# Substitutions in a minibinder against an Rrf2 family regulator

The target is an Rrf2 family transcriptional regulator from Actinomycetes bacterium.

Target sequence: MISITAKAPYGISALVELALSPEGTPVPAAEIARKRGIPPQFLEQICATLRRAGLLVSQRGVKGGFRLAKPASEITALEVVEILDGSLGAGAEGVFRDAADAARAVLGKRTIEELAKSEAGGASPMYFI

Starting binder sequence: SNLTKKQIEMIKTVARKVARKEKRRPDEDGILKSYQDMSDETADILEKQGLNVDDDFDLVFAYVDEFINQ

Computed backbone of the complex, before any changes:
């Protein structure tokens, strides 16, 4: 079965916000939550999970927060979805495996860098559909 | 990391204390302090004990995260 919860869209939105920030500059989780319309406590849990998975690092202090642990060009939407919501299509068979494979292919082709560049160029955030 | 085993044990000890203190607070809608706040508190305590962890803050965060979820 295919299961994507609100964690994945919020997680992708948070990573895009970090990718749009100046390189190496941490952003407080509360600021990300405010800018992206994400419930703050929910974002705290999402960011902790992404940090454990090696996508974020934390920094100390009032001007601290999170920053990307690796280049946004190396982070696929697929890996974010699977870190936050588990493997797409685990245990699926037949047409439902085909649907999961198609979803994995779509998500695996998009990087956080591409999504951030699309947003910076004025394109609608298509990952909310 | 250039941290000695003793310094790592200092970090663990303080992180555990901060996390346990937060878990023992009276329930305020079940909402804990942020990981950032607990990690900043842990780093502040360690600094007063003579250990600056600014370059190792992510490790402090990792231990806070571990202990809050025990």
């Amino acid at each position: 079965m295919i299961s994507i919860t609100a964690k994945a869209p919020y997680g992708i939105s948070a990573l895009v916000e970090l990718a749009l920030s100046p390189e190496g500059t941490p952003v407080p989780a509360a600021e990300i939550a405010r800018k992206r319309g994400i419930p703050p406590q929910f974002l705290e849990q999402i960011c902790a999970t992404l940090r454990r998975a090696g996508l974020l690092v934390s920094q100390r202090g009032v001007k601290g927060g999170f920053r990307l642990a690796k280049p946004a060009s190396e982070i696929t939407a697929l890996e974010v979805v699977e870190i936050l919501d588990g493997s797409l299509g685990a245990g699926a068979e037949g047409v439902f495996r085909d649907a999961a494979d198609a979803a994995r292919a779509v998500l695996g082709k998009r990087t956080i860098e591409e999504l951030a560049k699309s947003e910076a160029g004025g394109a609608s955030p298509m990952y909310f559909i | 990391s250039n941290l000695t085993k003793k310094q790592i044990e200092m970090i663990k000890t303080v992180a555990r204390k901060v996390a346990r203190k937060e878990k023992r607070r009276p329930d305020e809608d079940g909402i804990l302090k942020s990981y950032q706040d607990m990690s900043d508190e842990t780093a502040d305590i360690l600094e007063k004990q003579g250990l600056n962890v600014d370059d190792d803050f992510d490790l402090v965060f990792a231990y806070v995260d571990e202990f809050i979820n025990q």

Every complex described here is a computed model, and every outcome is a prediction drawn from such models rather than a measurement.

## Ala43Gln

Replacing Ala43 in the binder's second helix with glutamine sharply decreases predicted affinity. The alanine rests against target Arg60, whereas the mutant cannot be placed reliably on the target. A likely reason is that a space suited to a methyl group cannot take a longer, polar side chain. The starting design remains the incumbent, the best design so far.

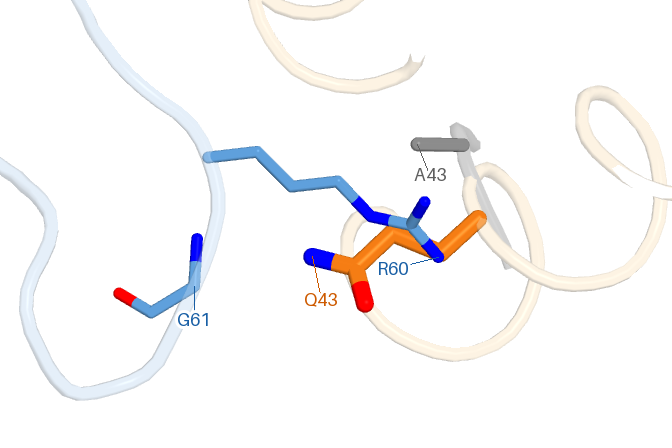
Ala43Gln overlaid on the incumbent's pose, with the old side chain gray, the new one orange, and target Arg60 and Gly61 blue. These views use one predicted model apiece and draw its polar contacts as dashes; a bond that most other predictions lack is treated as absent in the text.

## Ser34Asp and Asn52Tyr

With the loop substitutions Ser34Asp and Asn52Tyr, the binder ranks lower. Ser34 only grazes target Glu44, but Asp34 presses against it, bringing two negative charges together. Tyr52 gives up the asparagine's faint contact with target Arg60. Repulsion is a plausible cause, although the two effects cannot be separated.

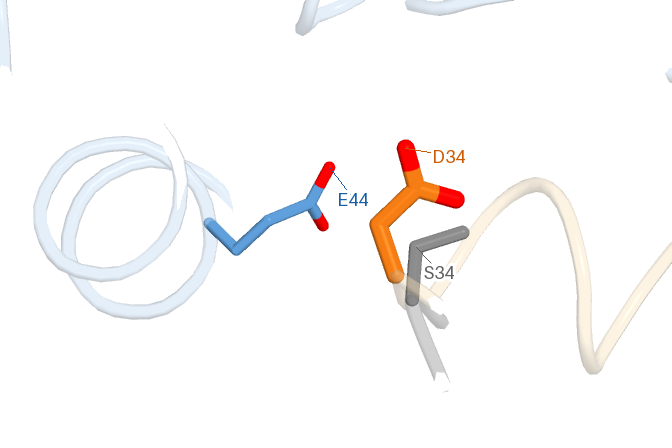
Ser34Asp beside target Glu44.

## Asp58Glu

Asp58Glu, in the third helix, is predicted to be deleterious. Either acid forms a salt bridge with target Arg51, lies against Val57, and hydrogen-bonds to the backbone and side chain of target Ser58. The contacts therefore do not explain the loss; perhaps the extra methylene makes the same bonds harder to hold.

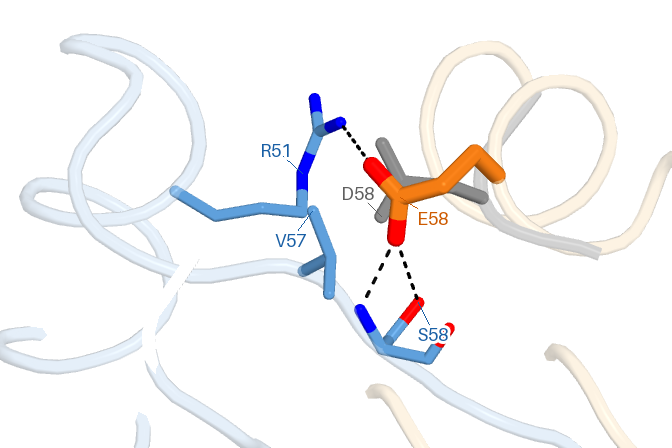
Asp58Glu with target Arg51, Val57 and Ser58.

## Gln36Glu and Asp40Leu

The calculation disfavors Gln36Glu with Asp40Leu, both in the second helix. In the incumbent, Gln36 hydrogen-bonds to the target backbone at Gln59 and Gly65, and Asp40 does so at Gly61. The mutant's binding mode is uncertain. Glutamate lacks the amide's hydrogen-bond donor and leucine has no polar side-chain group, so either could loosen the hold on this target loop.

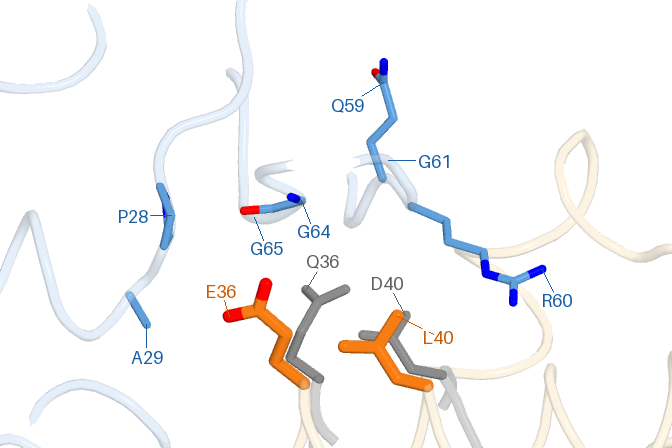
Gln36Glu and Asp40Leu near target Gln59, Arg60, Gly61 and Gly65.

## Phe61Gln

Predicted affinity is much lower for Phe61Gln. From the third helix, the ring nestles against target Arg51, Ser58 and Phe66, and with glutamine no dependable complex emerges. This patch probably needs a nonpolar partner to cover the target's aromatic ring and the aliphatic stem of its arginine.

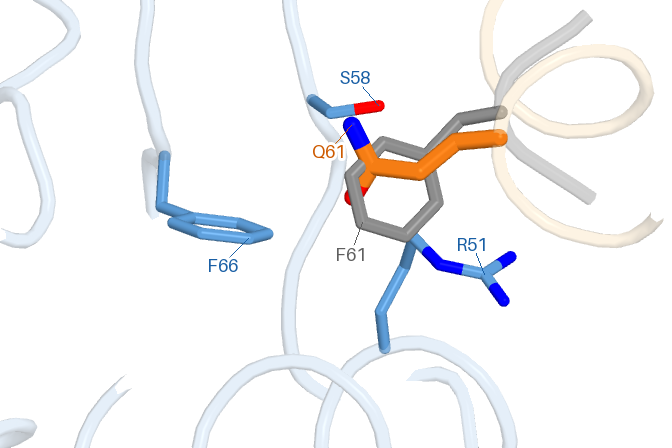
Phe61Gln among target Arg51, Ser58 and Phe66.

## Ala62Gly

Predicted affinity increases with Ala62Gly, in the third helix. Both residues merely brush target Arg51, but binder Asp58 gains a backbone hydrogen bond to that arginine. Glycine usually costs helix stability, yet removing the methyl group here may let Arg51 settle closer to the helix. This mutant becomes the incumbent.

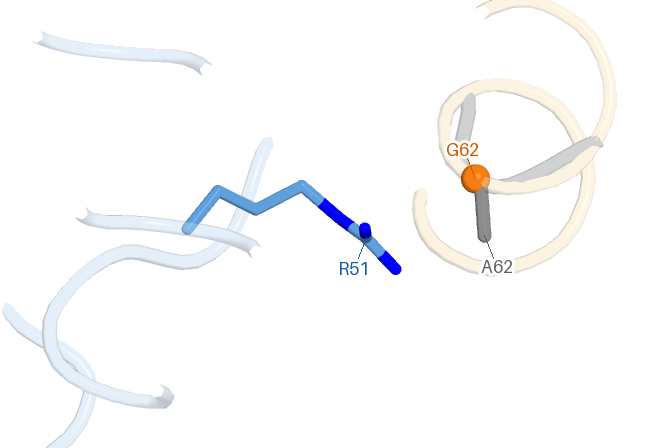
Ala62Gly next to target Arg51.

## Gln36Arg, Asp44Tyr and Asp58Glu

The mutant combining Gln36Arg, Asp44Tyr and Asp58Glu ranks far lower. It has no well-defined placement, whereas in the incumbent Gln36 bonds to the backbone of target Gln59, Asp44 pairs with target Arg60, and Asp58 grips target Arg51, Val57 and Ser58. Asp58Glu is already disfavored alone, and trading an acid for tyrosine while adding positive charge near Arg60 may compound the damage.

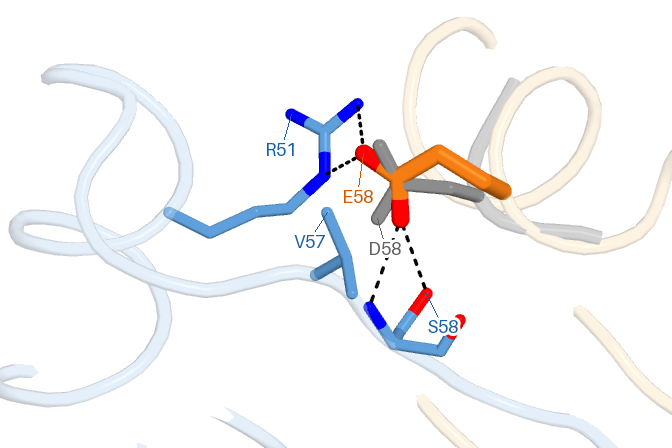
The Asp58Glu site of this mutant, with target Arg51, Val57 and Ser58.

## Phe57Ile

Phe57Ile, in the third helix, is strongly disfavored by the calculation. The phenylalanine lies along target Ser58, Gln59 and Arg60, and the isoleucine mutant finds no convincing fit. Hydrophobicity alone seems insufficient: a short, branched side chain may be unable to replace the broad face of a ring.

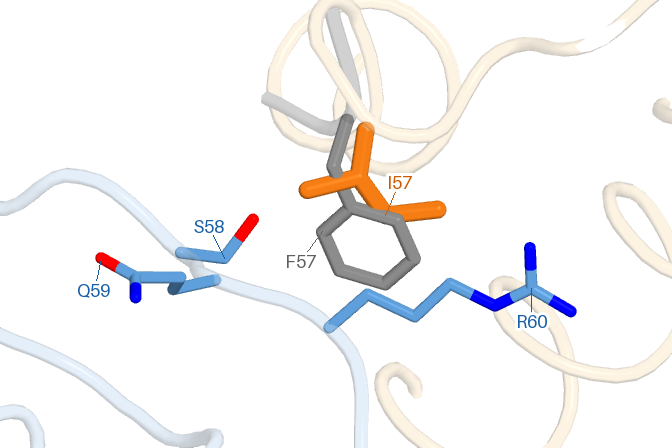
Phe57Ile against target Ser58, Gln59 and Arg60.

## Asp44Glu and Asp54Pro

Together, Asp44Glu and Asp54Pro decrease predicted affinity. Both aspartates, one in the second helix and one in the following loop, form salt bridges with target Arg60. Binder Glu44 keeps the charge but hardly contacts the arginine, and Pro54 makes no lasting contact. The lost bridges probably account for the result, and they illustrate that conserving a charge need not conserve its interaction.

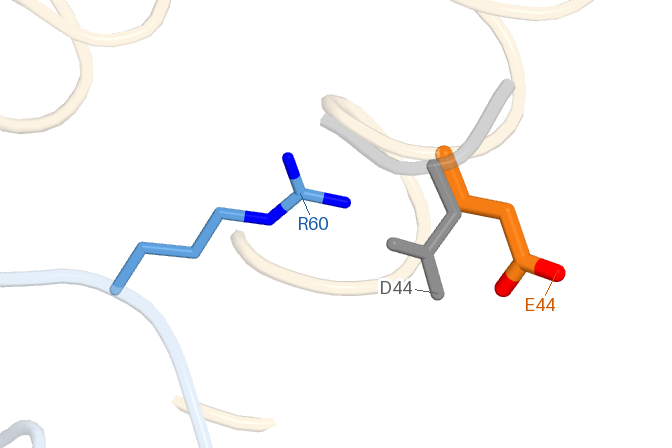
Asp44Glu beside target Arg60.

## Asp44Trp, Asp58Val and Phe61Ser

The combination of Asp44Trp, Asp58Val and Phe61Ser is predicted to be highly deleterious. It removes an acidic partner of target Arg60, the carboxylate that holds target Arg51 and Ser58, and the ring that meets target Phe66. No trustworthy arrangement remains, and the blame cannot be assigned to any one substitution.

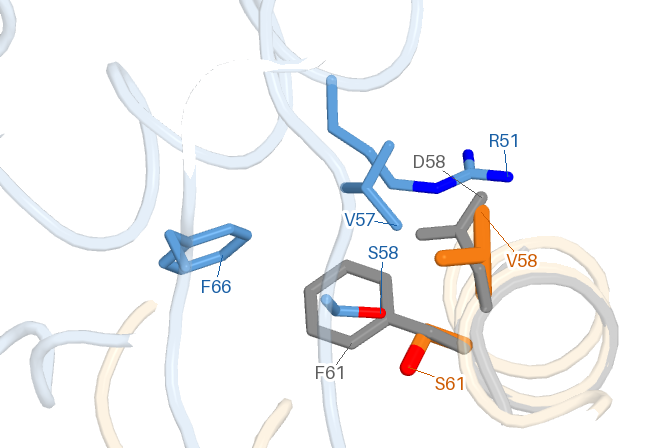
Asp58Val and Phe61Ser overlaid on the incumbent's pose, with target Arg51, Val57, Ser58 and Phe66.

## Tyr35Arg, Thr42Ala and Phe61Met

With Tyr35Arg, Thr42Ala and Phe61Met, the binder ranks higher. In the second helix, Arg35 keeps the tyrosine's backbone hydrogen bond to target Glu44 and its contact with Ala48. It adds packing and a salt bridge with Glu44, although it also approaches the like charge of target Arg52. Binder position 42 has no stable target contact before or after, and Met61 covers target Arg51, Ser58 and Phe66 as the ring does.

The new salt bridge is an attractive explanation, but no mutant isolates it. All three substitutions join Gly62 in the incumbent.

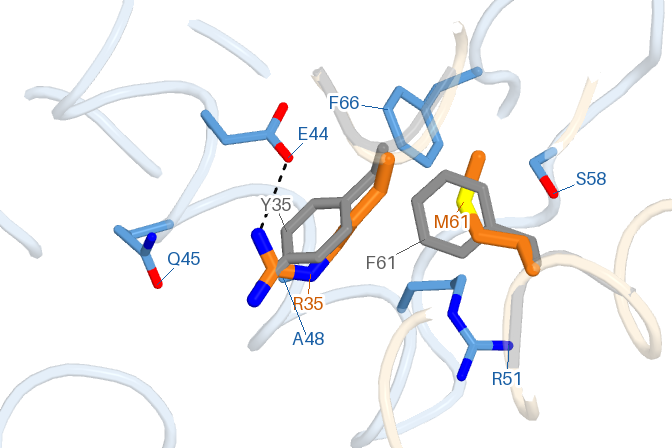
Tyr35Arg and Phe61Met with target Glu44, Gln45, Ala48, Arg51, Ser58 and Phe66.

## Phe57Leu

Predicted affinity decreases steeply with Phe57Leu. Without the ring's contacts along target Ser58, Gln59 and Arg60, the modeled complex is again unreliable. Leucine suits a helix better than isoleucine does, so their shared result points toward the loss of aromatic size and flatness.

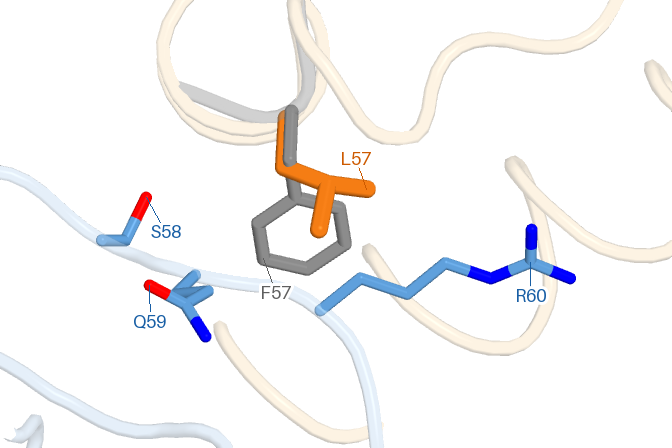
Phe57Leu overlaid on the incumbent's pose, with target Ser58, Gln59 and Arg60.

## Arg35Glu and Gln36Asn

Pairing Arg35Glu with Gln36Asn gives a far lower predicted affinity. The first puts an acid where arginine bridges to target Glu44, and the second shortens the amide that reaches the backbone of target Gln59. Repulsion and lost reach are both plausible, but the mutant's position is too uncertain to show either.

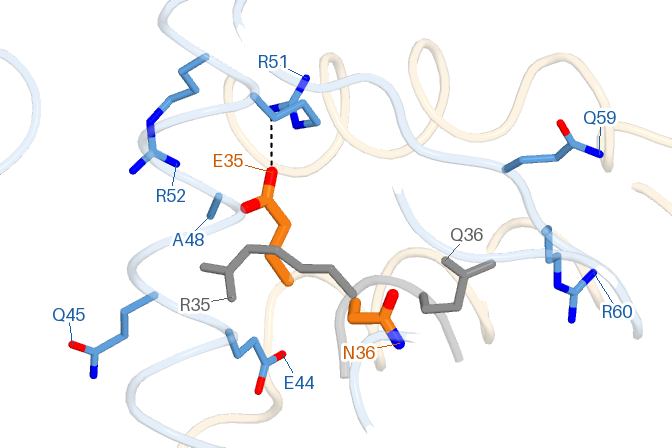
Arg35Glu and Gln36Asn with target residues including Glu44, Ala48, Arg52 and Gln59.

## Leu32Pro and Asp65Glu

Leu32Pro with Asp65Glu is disfavored by the calculation. In the third helix, Glu65 keeps the aspartate's salt bridge to target Arg52, adds one to Arg51 and touches Ala48. Meanwhile, proline loses the loop leucine's marginal contact with target Gln41, and binder Arg35 no longer meets target Ala48 or sits near Arg52. An added salt bridge thus does not guarantee a gain; altered packing or a stiffened loop may outweigh it.

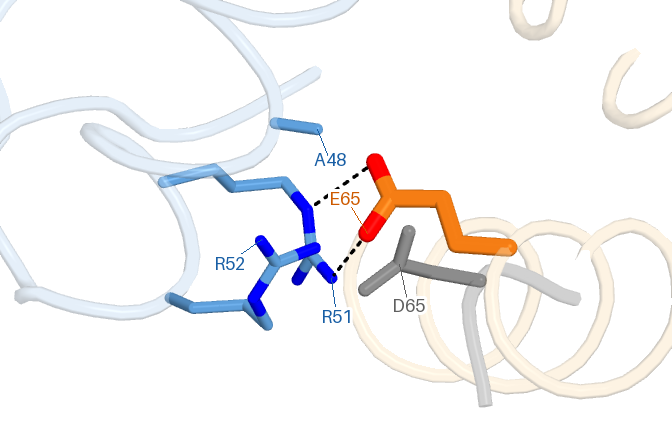
Asp65Glu with target Ala48, Arg51 and Arg52.

## Gln36Leu and Asp44Gln

The mutant carrying Gln36Leu and Asp44Gln ranks lower. Leu36 exchanges the hydrogen bond to target Gln59 for packing against Gly65 and Phe66, while neutral Gln44 only skims target Arg60. Binder Asp40 switches from the target's Gly61 backbone to a salt bridge with Arg60, and binder Met61 loses touch with target Ser58. The new contacts apparently fail to repay those lost.

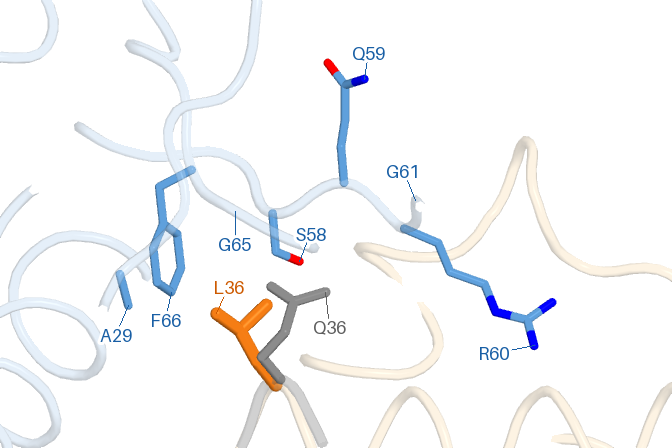
Gln36Leu with target residues including Gln59, Gly65 and Phe66.

## Asp54Leu and Phe57Asp

Asp54Leu with Phe57Asp is predicted to be severely deleterious. The binder loses a salt-bridging partner for target Arg60 and the ring that spans target Ser58 to Arg60, and it adopts no clear binding mode. Given the other substitutions at position 57, losing the ring may be enough to explain this.

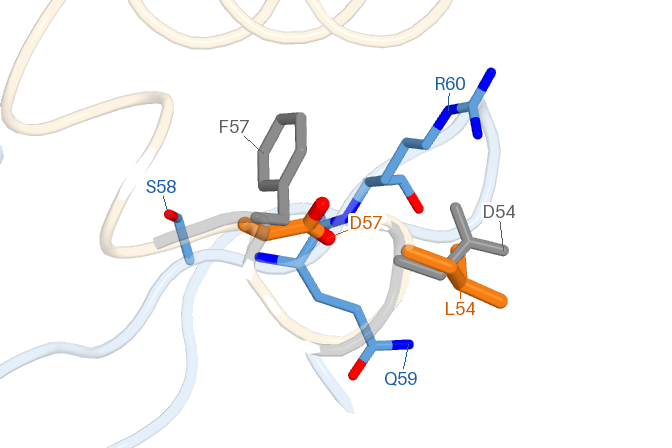
Phe57Asp and Asp54Leu overlaid on the incumbent's pose, with target Ser58, Gln59 and Arg60.

## Ala19Val and Asp55Glu

Ala19Val with Asp55Glu is predicted to be beneficial. Position 19 lies in the binder's first helix and position 55 in a loop, and neither makes a persistent target contact before or after. The contacts offer no explanation, though an effect on the binder's own fold is possible. Both substitutions enter the incumbent.

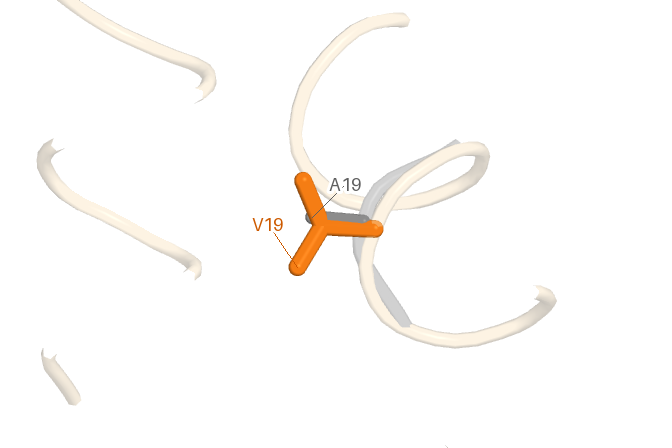
Ala19Val, with no target residue near enough to be drawn.

## The resulting design

The best design carries Ala19Val, Tyr35Arg, Thr42Ala, Asp55Glu, Phe61Met and Ala62Gly. It ranks far higher than the starting binder, and its interface is predicted with confidence.

Final binder sequence: SNLTKKQIEMIKTVARKVVRKEKRRPDEDGILKSRQDMSDEAADILEKQGLNVDEDFDLVMGYVDEFINQ

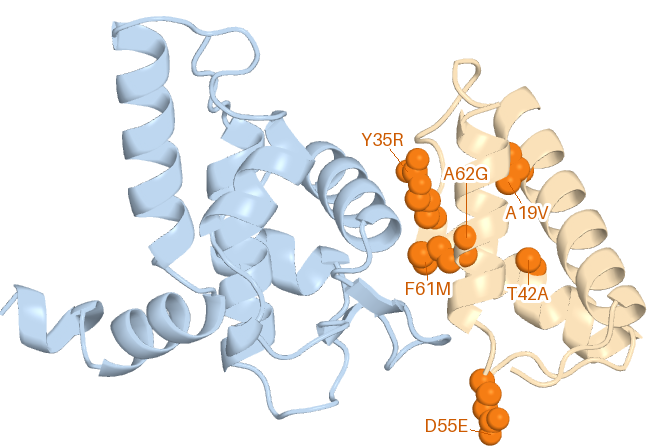
The whole final complex, with the target pale blue, the binder pale orange, and side chains that differ from the start as orange spheres.

## What this target wants from a binder

The predictions favor surrounding target Arg60 with binder acids, namely Asp44, Glu47 and Asp54, alongside a small Ala43 and an aromatic Phe57. Binder Gln36 and Asp40 supply hydrogen bonds to the neighboring target backbone.

In the binder's third helix, aspartate is favored over glutamate at position 58, facing target Arg51 and Ser58. Position 61 suits a sizable nonpolar residue, phenylalanine or methionine, glycine is favored over alanine at 62, and Asp65 pairs with target Arg52. In the second helix, Arg35 complements target Glu44, although its benefit is seen only in combination.

The clearest things to avoid, by these predictions, are aliphatic replacements for Phe57 and glutamine at position 43 or 61. Combined mutants also caution against replacing Gln36, placing acids beside target Glu44, and disturbing the aspartates that hold target Arg60.